# A helical minibinder against sporulation initiation phosphotransferase F

The starting design is a 93-residue minibinder directed at a bacterial protein, sporulation initiation phosphotransferase F.

Target sequence: MTLLKRDKANYRILITDDDDDCRSSLNDIFEPEGYKTYLASCGREAVEIAKYELLHVLIMDVHMPDFSGFETFEFIKEEKKIQIPCIFVSADTSKDLKFMAIEANAYTFISKPINKEIIKYAVEQSLEKYYWK

Starting design: MSKSDEELIEEKLKEFHQRANLFDERIKKASGKERKKIILELFKDARKTYEELIKIAGDDEDAKSDIIIEIAFVQFGGSQLINKEEFFEKVFN

This is the structural model for those sequences.
């Protein structure tokens, strides 16, 4: 069965958002659930964390200074040999941006303000599809 | 587009999501020709869903774009065994 796959302590989430409140709010959703969370305030920090840490899910703001979420995701994909599901988040809900997320091979795109239940579900579904066999 | 049309589209997209999850489970368990057969069934289901929802959307181009985005995310975000370019061509073209 999937008992080992349901142990959230086995899964590591990188949360990248330059907005301190958004980053903290996301951490407050996932850390109490038992996930190991990593926090990055910019794309450069996210790539640095990805170099040294095993990661299973990326939650990634799209619009950030210097590196966009899309650029950051590309750098992380180059750094890792395995595919990691990426959930983009943004207050910008333009259809072009959502198509860019599809082209980048994102797992999904979630609009800000983030609904707690929607993003929890997205993370759980991404873990199931990528890591539960 | 009317509010009842929006609600109908949303309901049918939710139903498609549920069917797509069942297809994904079948695809993971299958291999070879059987897997390809199941993937083609999924493409047909997605195409039929797309055509039905586009008809409900009528002249609402914004809703048509949303339908494409929602169907694409349901399939690509969940499955690494499906070729993205082939899906786009067979479902939306």
């Amino acid at each position: 069965m999937t008992l080992l796959k349901r142990d959230k302590a086995n899964y590591r989430i990188l949360i990248t958002d330059d907005d301190d409140d958004c980053r903290s709010s996301l951490n407050d959703i996932f850390e109490p659930e038992g996930y190991k969370t990593y926090l990055a305030s910019c794309g450069r920090e996210a790539v640095e964390i990805a170099k040294y840490e095993l990661l299973h899910v990326l939650i990634m703001d799209v619009h950030m200074p210097d590196f966009s979420g899309f650029e950051t995701f590309e750098f992380i994909k180059e750094e890792k040999k395995i595919q990691i599901p990426c959930i983009f988040v943004s207050a910008d809900t333009s259809k072009d941006l959502k198509f860019m997320a599809i082209e980048a091979n994102a797992y999904t795109f979630i609009s800000k303000p983030i609904n707690k239940e929607i993003i929890k579900y997205a993370v759980e579904q991404s873990l199931e599809k990528y890591y539960w066999k | 587009m009317s509010k009842s049309d929006e609600e109908l589209i949303e309901e049918k997209l939710k139903e498609f999501h549920q069917r797509a999850n069942l297809f994904d489970e079948r695809i993971k368990k299958a291999s070879g020709k059987e897997r390809k057969k199941i993937i083609l069934e999924l493409f047909k289901d997605a195409r039929k869903t797309y055509e039905e929802l586009i008809k409900i959307a009528g002249d609402d181009e914004d809703a048509k774009s949303d339908i494409i985005i929602e169907i694409a995310f349901v399939q690509f975000g969940g499955s690494q065994l499906i070729n993205k370019e082939e899906f786009f061509e067979k479902v939306f073209n």

Binder helix 3 lies along the target helix that carries K95, K98, F99 and I102. At one end, binder D62 and D66 form salt bridges with target K95. Further along, binder I68, I69, A72, F73 and F76 make a nonpolar face, with F73 reaching target Y107, T108 and F109. On the flanks, binder N21 and D24 in helix 1 engage target K129, and binder K84 in helix 4 hydrogen-bonds to target N105 and the nearby backbone.

All structures here, and all gains and losses in binding, are computational estimates rather than measurements. Each mutant is made from, and compared with, the best design so far, called the template.

## D66Y

Once D66Y is introduced, the binder is predicted to hold the target more loosely. In the template, D66 on helix 3 forms a salt bridge with target K95. Tyrosine replaces the negative charge with a bulky neutral ring. The mutant cannot be placed reliably on the target, so the lost charge pairing is a likely cause rather than a demonstrated one. D66 stays.

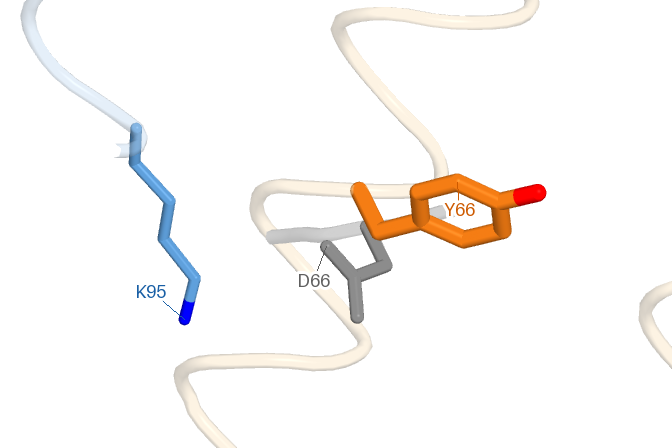
The D66Y swap beside target K95, with the old side chain in gray, the new one in orange and the target residue in blue. The close-ups each come from a single predicted structure, whose polar contacts are dashed; the text follows the consensus of the predictions, so the two can differ.

## F73H/F76L

The F73H/F76L substitution greatly reduces predicted affinity for the target. Both phenylalanines of helix 3 rest against target I102, and F73 also meets target Y107, T108 and F109. Histidine is smaller and more polar, while leucine gives up the flat ring. Either could loosen the packing, but no dependable complex emerges and their effects cannot be separated. Neither swap is kept.

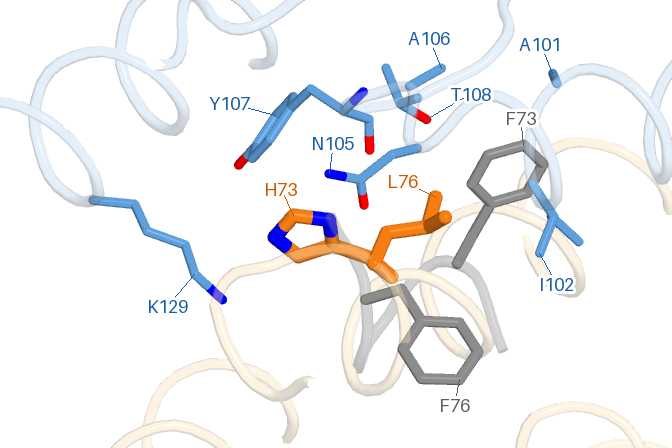
The F73H/F76L swaps among target residues including I102, Y107, T108 and K129.

## K14F/S65V

The K14F/S65V mutant is expected to bind the target better. On helix 1, K14 has no lasting partner, whereas F14 grazes target Y121. On helix 3, S65 lies against target K95, and V65 keeps that contact while also reaching target F99. Valine's branched hydrocarbon plausibly suits the lysine stem and aromatic ring better than a hydroxyl does, although neither swap is tested alone. Binder F88 loses its contact with target I102, yet the mutant becomes the template.

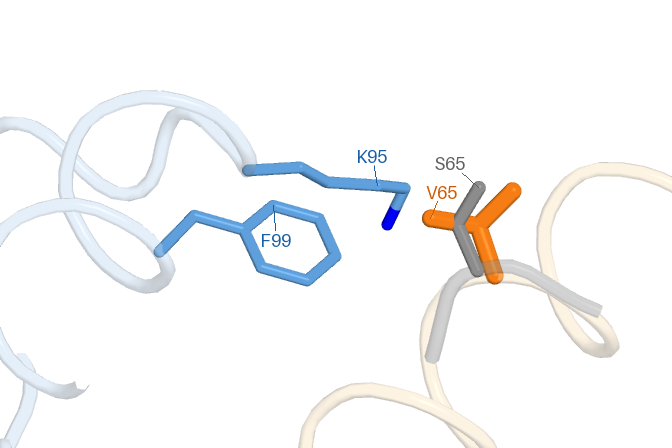
The S65V swap with target K95 and F99.

## A72W

A72W registers as far looser than the template in the predictions. A72 sits on the contact face of helix 3, its methyl group against target I102. The mutant has no well-defined placement, but a reasonable inference is that an indole ring cannot fit this space without pushing the helices apart. Alanine is retained.

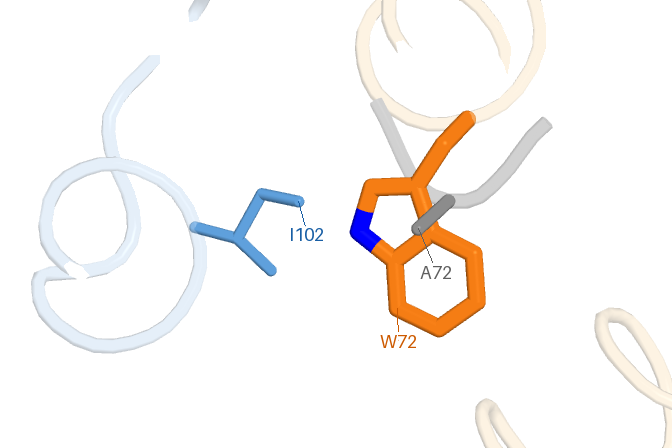
The A72W swap next to target I102.

## K84A

Modelled binding to the target under K84A is severely impaired. From helix 4, K84 donates hydrogen bonds to target N105 and to the backbone of target I102 and E103. The target helix ends here, and the exposed carbonyls at a helix end are natural partners for an ammonium group. Alanine has neither the reach nor the donor, which probably explains why the mutant finds no settled position. The template keeps K84.

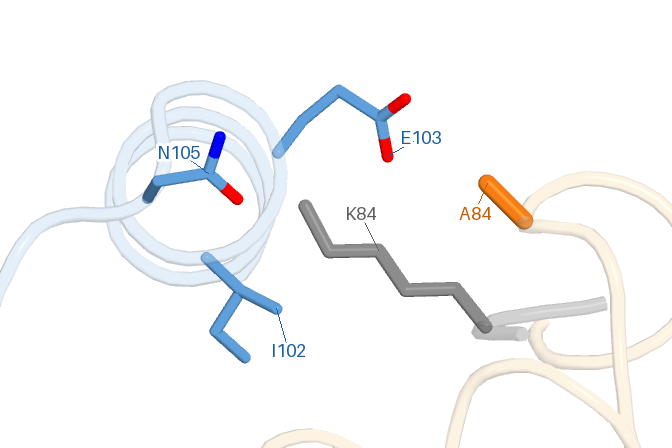
The K84A mutant laid onto the template's pose, with target I102, E103 and N105.

## D62N/Q80N

With D62N/Q80N in place, the binder is predicted to bind much more loosely. In this template, D62 on helix 3 pairs with target K95, and loop residue Q80 hydrogen-bonds to target N105. The first swap removes a charge, and the second shortens an amide side chain by a methylene. The new contacts are uncertain, and either change or both may be responsible. The pair is set aside.

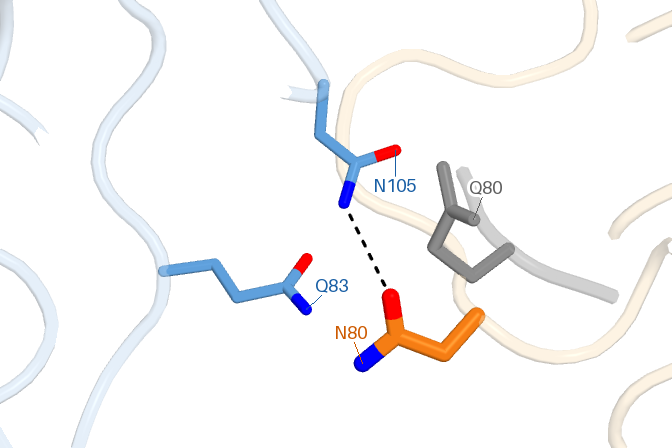
The Q80N swap with target Q83 and N105.

## E25R

The E25R substitution enhances computed affinity for the target. E25 on helix 1 makes no persistent contact, but R25 forms a salt bridge with target E128. Reversing the charge appears to turn an unhelpful neighbor of this acidic residue into a partner with a long reach. Binder A72 slips out of contact with target I102, without cancelling the gain. R25 joins the template.

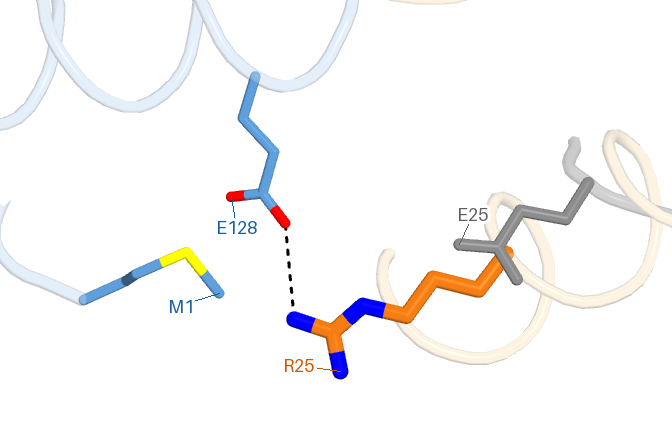
The E25R swap with target M1 and E128.

## S4E/K84A

The S4E/K84A mutant is expected to bind far worse. S4, near the start of helix 1, has no regular contact with the target, while K84 hydrogen-bonds to target N105 and the I102 backbone. No trustworthy arrangement is found for the mutant. Because K84A alone was very costly on an earlier template, losing the lysine is probably explanation enough, and the effect of S4E remains unknown. Both swaps are dropped.

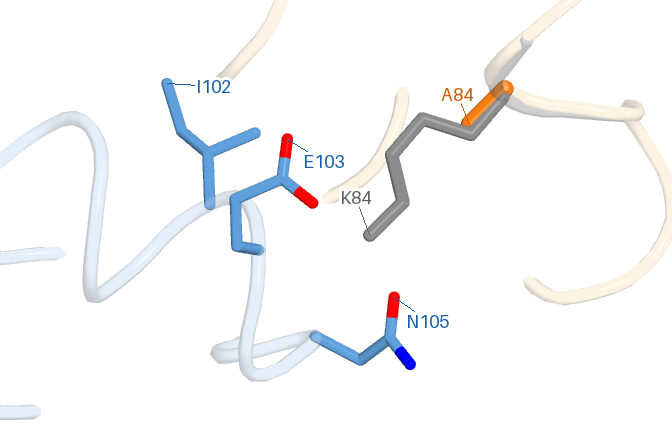
The K84A swap, superposed on the template's pose, near target I102, E103 and N105.

## K28W/K84D

K28W/K84D comes out far looser than the template in the calculations. K28 on helix 1 hydrogen-bonds to the backbone of target K129, and binder K84 to target N105 and the I102 backbone. Tryptophan is a bulky, rigid substitute for lysine, and aspartate would offer negative charge to carbonyl oxygens. The K84A result makes position 84 a suspect, but the mutant's geometry is unresolved and K28W may also contribute. Both lysines remain.

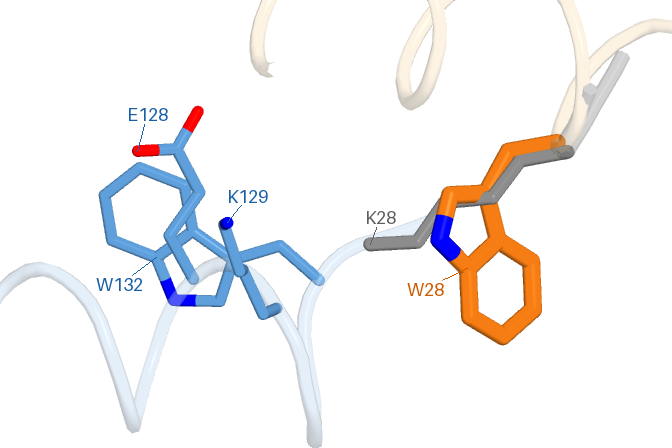
The K28W swap, laid onto the template's pose, with target E128, K129 and W132.

## G77Y

Predicted binding under G77Y is strongly impaired. G77, in the loop after helix 3, only brushes target Y107 and K129. Glycine permits a close approach and backbone angles that other residues resist, so tyrosine may crowd the target or distort the turn. Without a reliable model of the complex, both readings stand. The template is unchanged.

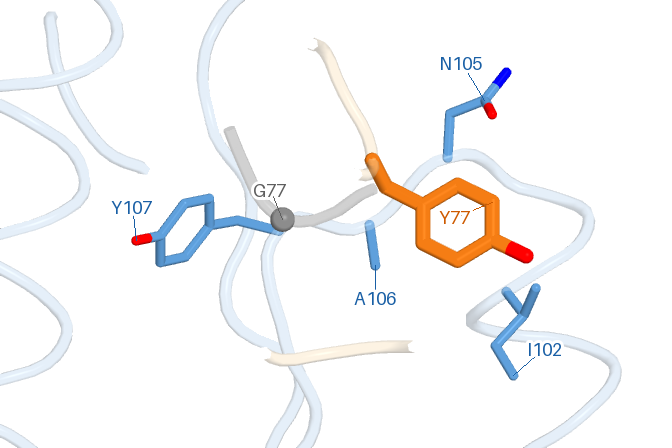
The G77Y swap with target I102, N105, A106 and Y107.

## G77V

Once G77V is made, the binder is again expected to bind far more loosely. What replaces glycine's light contact with target Y107 and K129 cannot be established. Valine is much smaller than tyrosine, but its branching restricts the backbone. Together, the two mutants suggest that this loop position needs glycine's flexibility or has very little room for a side chain. G77 stays.

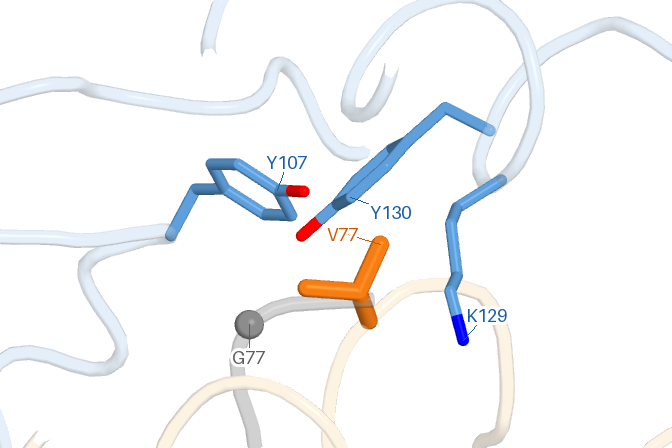
The G77V swap with target Y107, K129 and Y130.

## V74S

The V74S substitution raises predicted affinity for the target. Near the end of helix 3, V74 makes only glancing contact with target K129, whereas S74 hydrogen-bonds to it. The bond comes from the serine's backbone rather than its hydroxyl, so the benefit is probably indirect: a smaller, unbranched residue may let the main chain settle toward the lysine. S74 is carried forward.

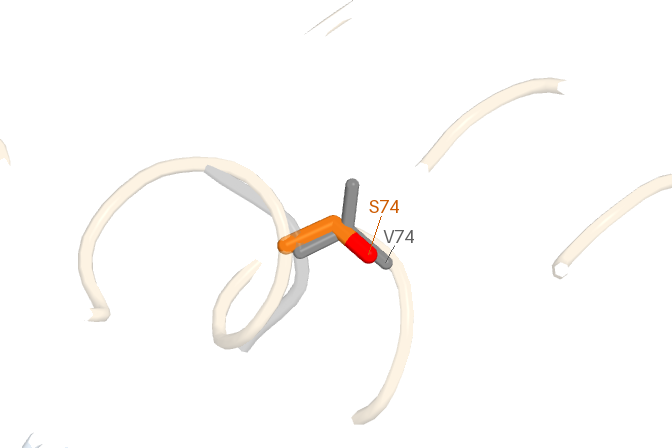
The V74S swap, with no target residue near enough to be drawn.

## D24E

The D24E mutant is computed to bind the target far worse. In the current template, D24 on helix 1 lies against target K129, and the longer E24 forms a salt bridge with it. That looks favorable in isolation, but binder N21 loses its hydrogen bond to target Q125, and binder S74 loses its backbone bond to target K129. The extra methylene may shift the lysine or helix 1, gaining an ion pair at the expense of the surrounding network. D24 is retained.

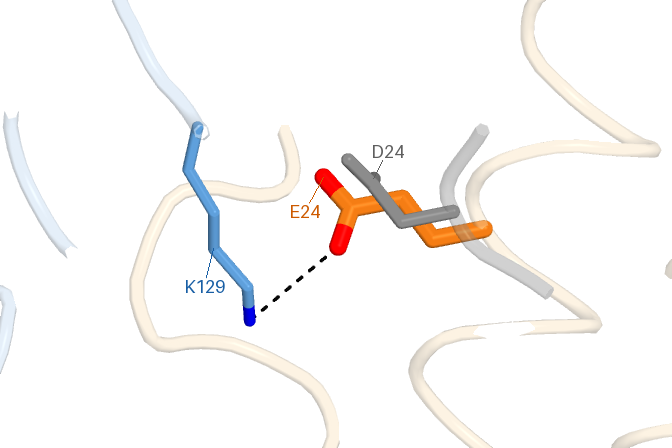
The D24E swap beside target K129.

## D24W/F73Y

The predictions mark D24W/F73Y as much looser than the template. D24 adjoins target K129, while binder F73 nestles among target A101, I102, T108 and F109. Tryptophan removes the charge and adds bulk where even glutamate fares poorly, and tyrosine adds a hydroxyl to a closely surrounded ring. The mutant adopts no clear binding mode, and the loss cannot be divided between the swaps. Neither is kept.

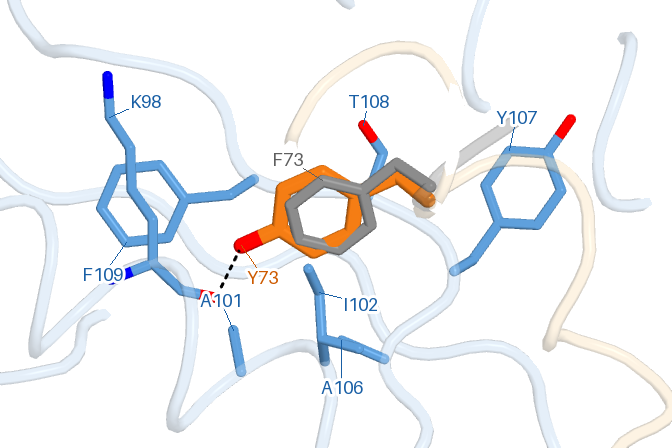
The F73Y swap of the double mutant, among target residues including A101, I102, T108 and F109.

## F73Y

Under F73Y alone, modelled binding is severely impaired. The added hydroxyl is therefore enough to cause a large loss, whatever D24W contributes in the previous mutant. The tyrosine's contacts cannot be assigned, but the site formed by target A101, I102, T108 and F109 presumably lacks either space or a hydrogen-bond partner for it. A preference for a nonpolar ring would also fit the F73H/F76L result. Phenylalanine stays.

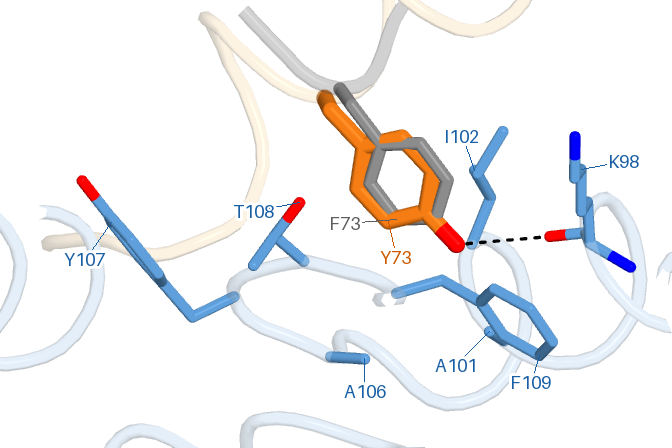
The single F73Y swap with target K98, A101, I102 and A106 through F109.

## Q75A

Once Q75A is introduced, the binder is predicted to bind more tightly. Glutamine and alanine at this helix 3 position both merely skim target K129, so direct contact does not explain the gain. The changes lie nearby: binder F73 gains contact with target Y107, and binder F76 meets target I102 and makes a backbone hydrogen bond to target K129. In exchange, the backbone bonds from binder S74 and G77 to that lysine disappear, as does the bond from binder K84 to the target I102 backbone. Alanine, small and helix-favoring, may let the end of helix 3 seat better. The swap is kept.

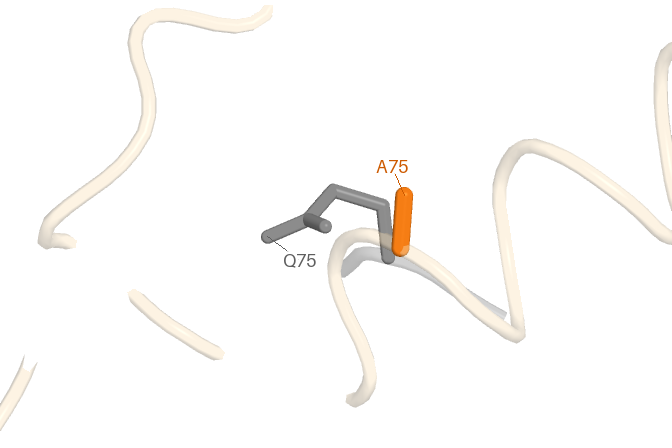
The Q75A swap, with no target residue within drawing range.

## The K14F/E25R/S65V/V74S/Q75A design

The best design of the series carries these five swaps and is predicted to bind far better than the start, with a confidently modelled interface.

Final design: MSKSDEELIEEKLFEFHQRANLFDRRIKKASGKERKKIILELFKDARKTYEELIKIAGDDEDAKVDIIIEIAFSAFGGSQLINKEEFFEKVFN

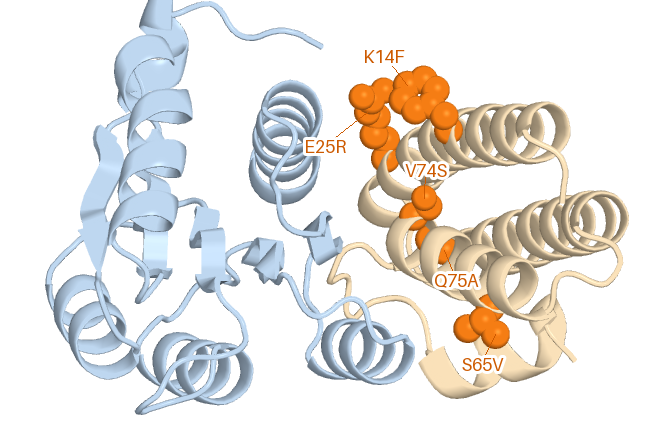
The whole final complex, with the target in pale blue, the binder in pale orange and the side chains that differ from the start as orange spheres.

## What this target wants from a binder

The predictions favor a closely fitted nonpolar center. Binder V65, I68, I69 and F88 gather around target F99, and binder F73 and F76 cover target I102. Position 73, which also reaches the target strand at T108 and F109, does best with phenylalanine among the residues tried. Small residues suit the end of helix 3 and its loop: alanine at 72 and 75, serine at 74 and glycine at 77. In the final model, the backbones of binder F76, G77 and G78 hydrogen-bond to target K129, Y130 and A106, respectively.

Around this center, the predictions favor polar groups matched in both charge and length. Binder D62 and D66 pair with target K95, binder R25 pairs with target E128, and binder K84 reaches target N105. Along helix 1, binder F14 and Q18 meet target Y121, binder N21 bonds to target Q125, and binder D24 and K28 attend target K129.

The changes to avoid are added bulk at binder positions 72 and 77, a polar ring at 73, a longer side chain at 24, tyrosine in place of the acid at 66, and loss of the lysine at 84. Even a new salt bridge can accompany weaker predicted binding when neighboring hydrogen bonds give way.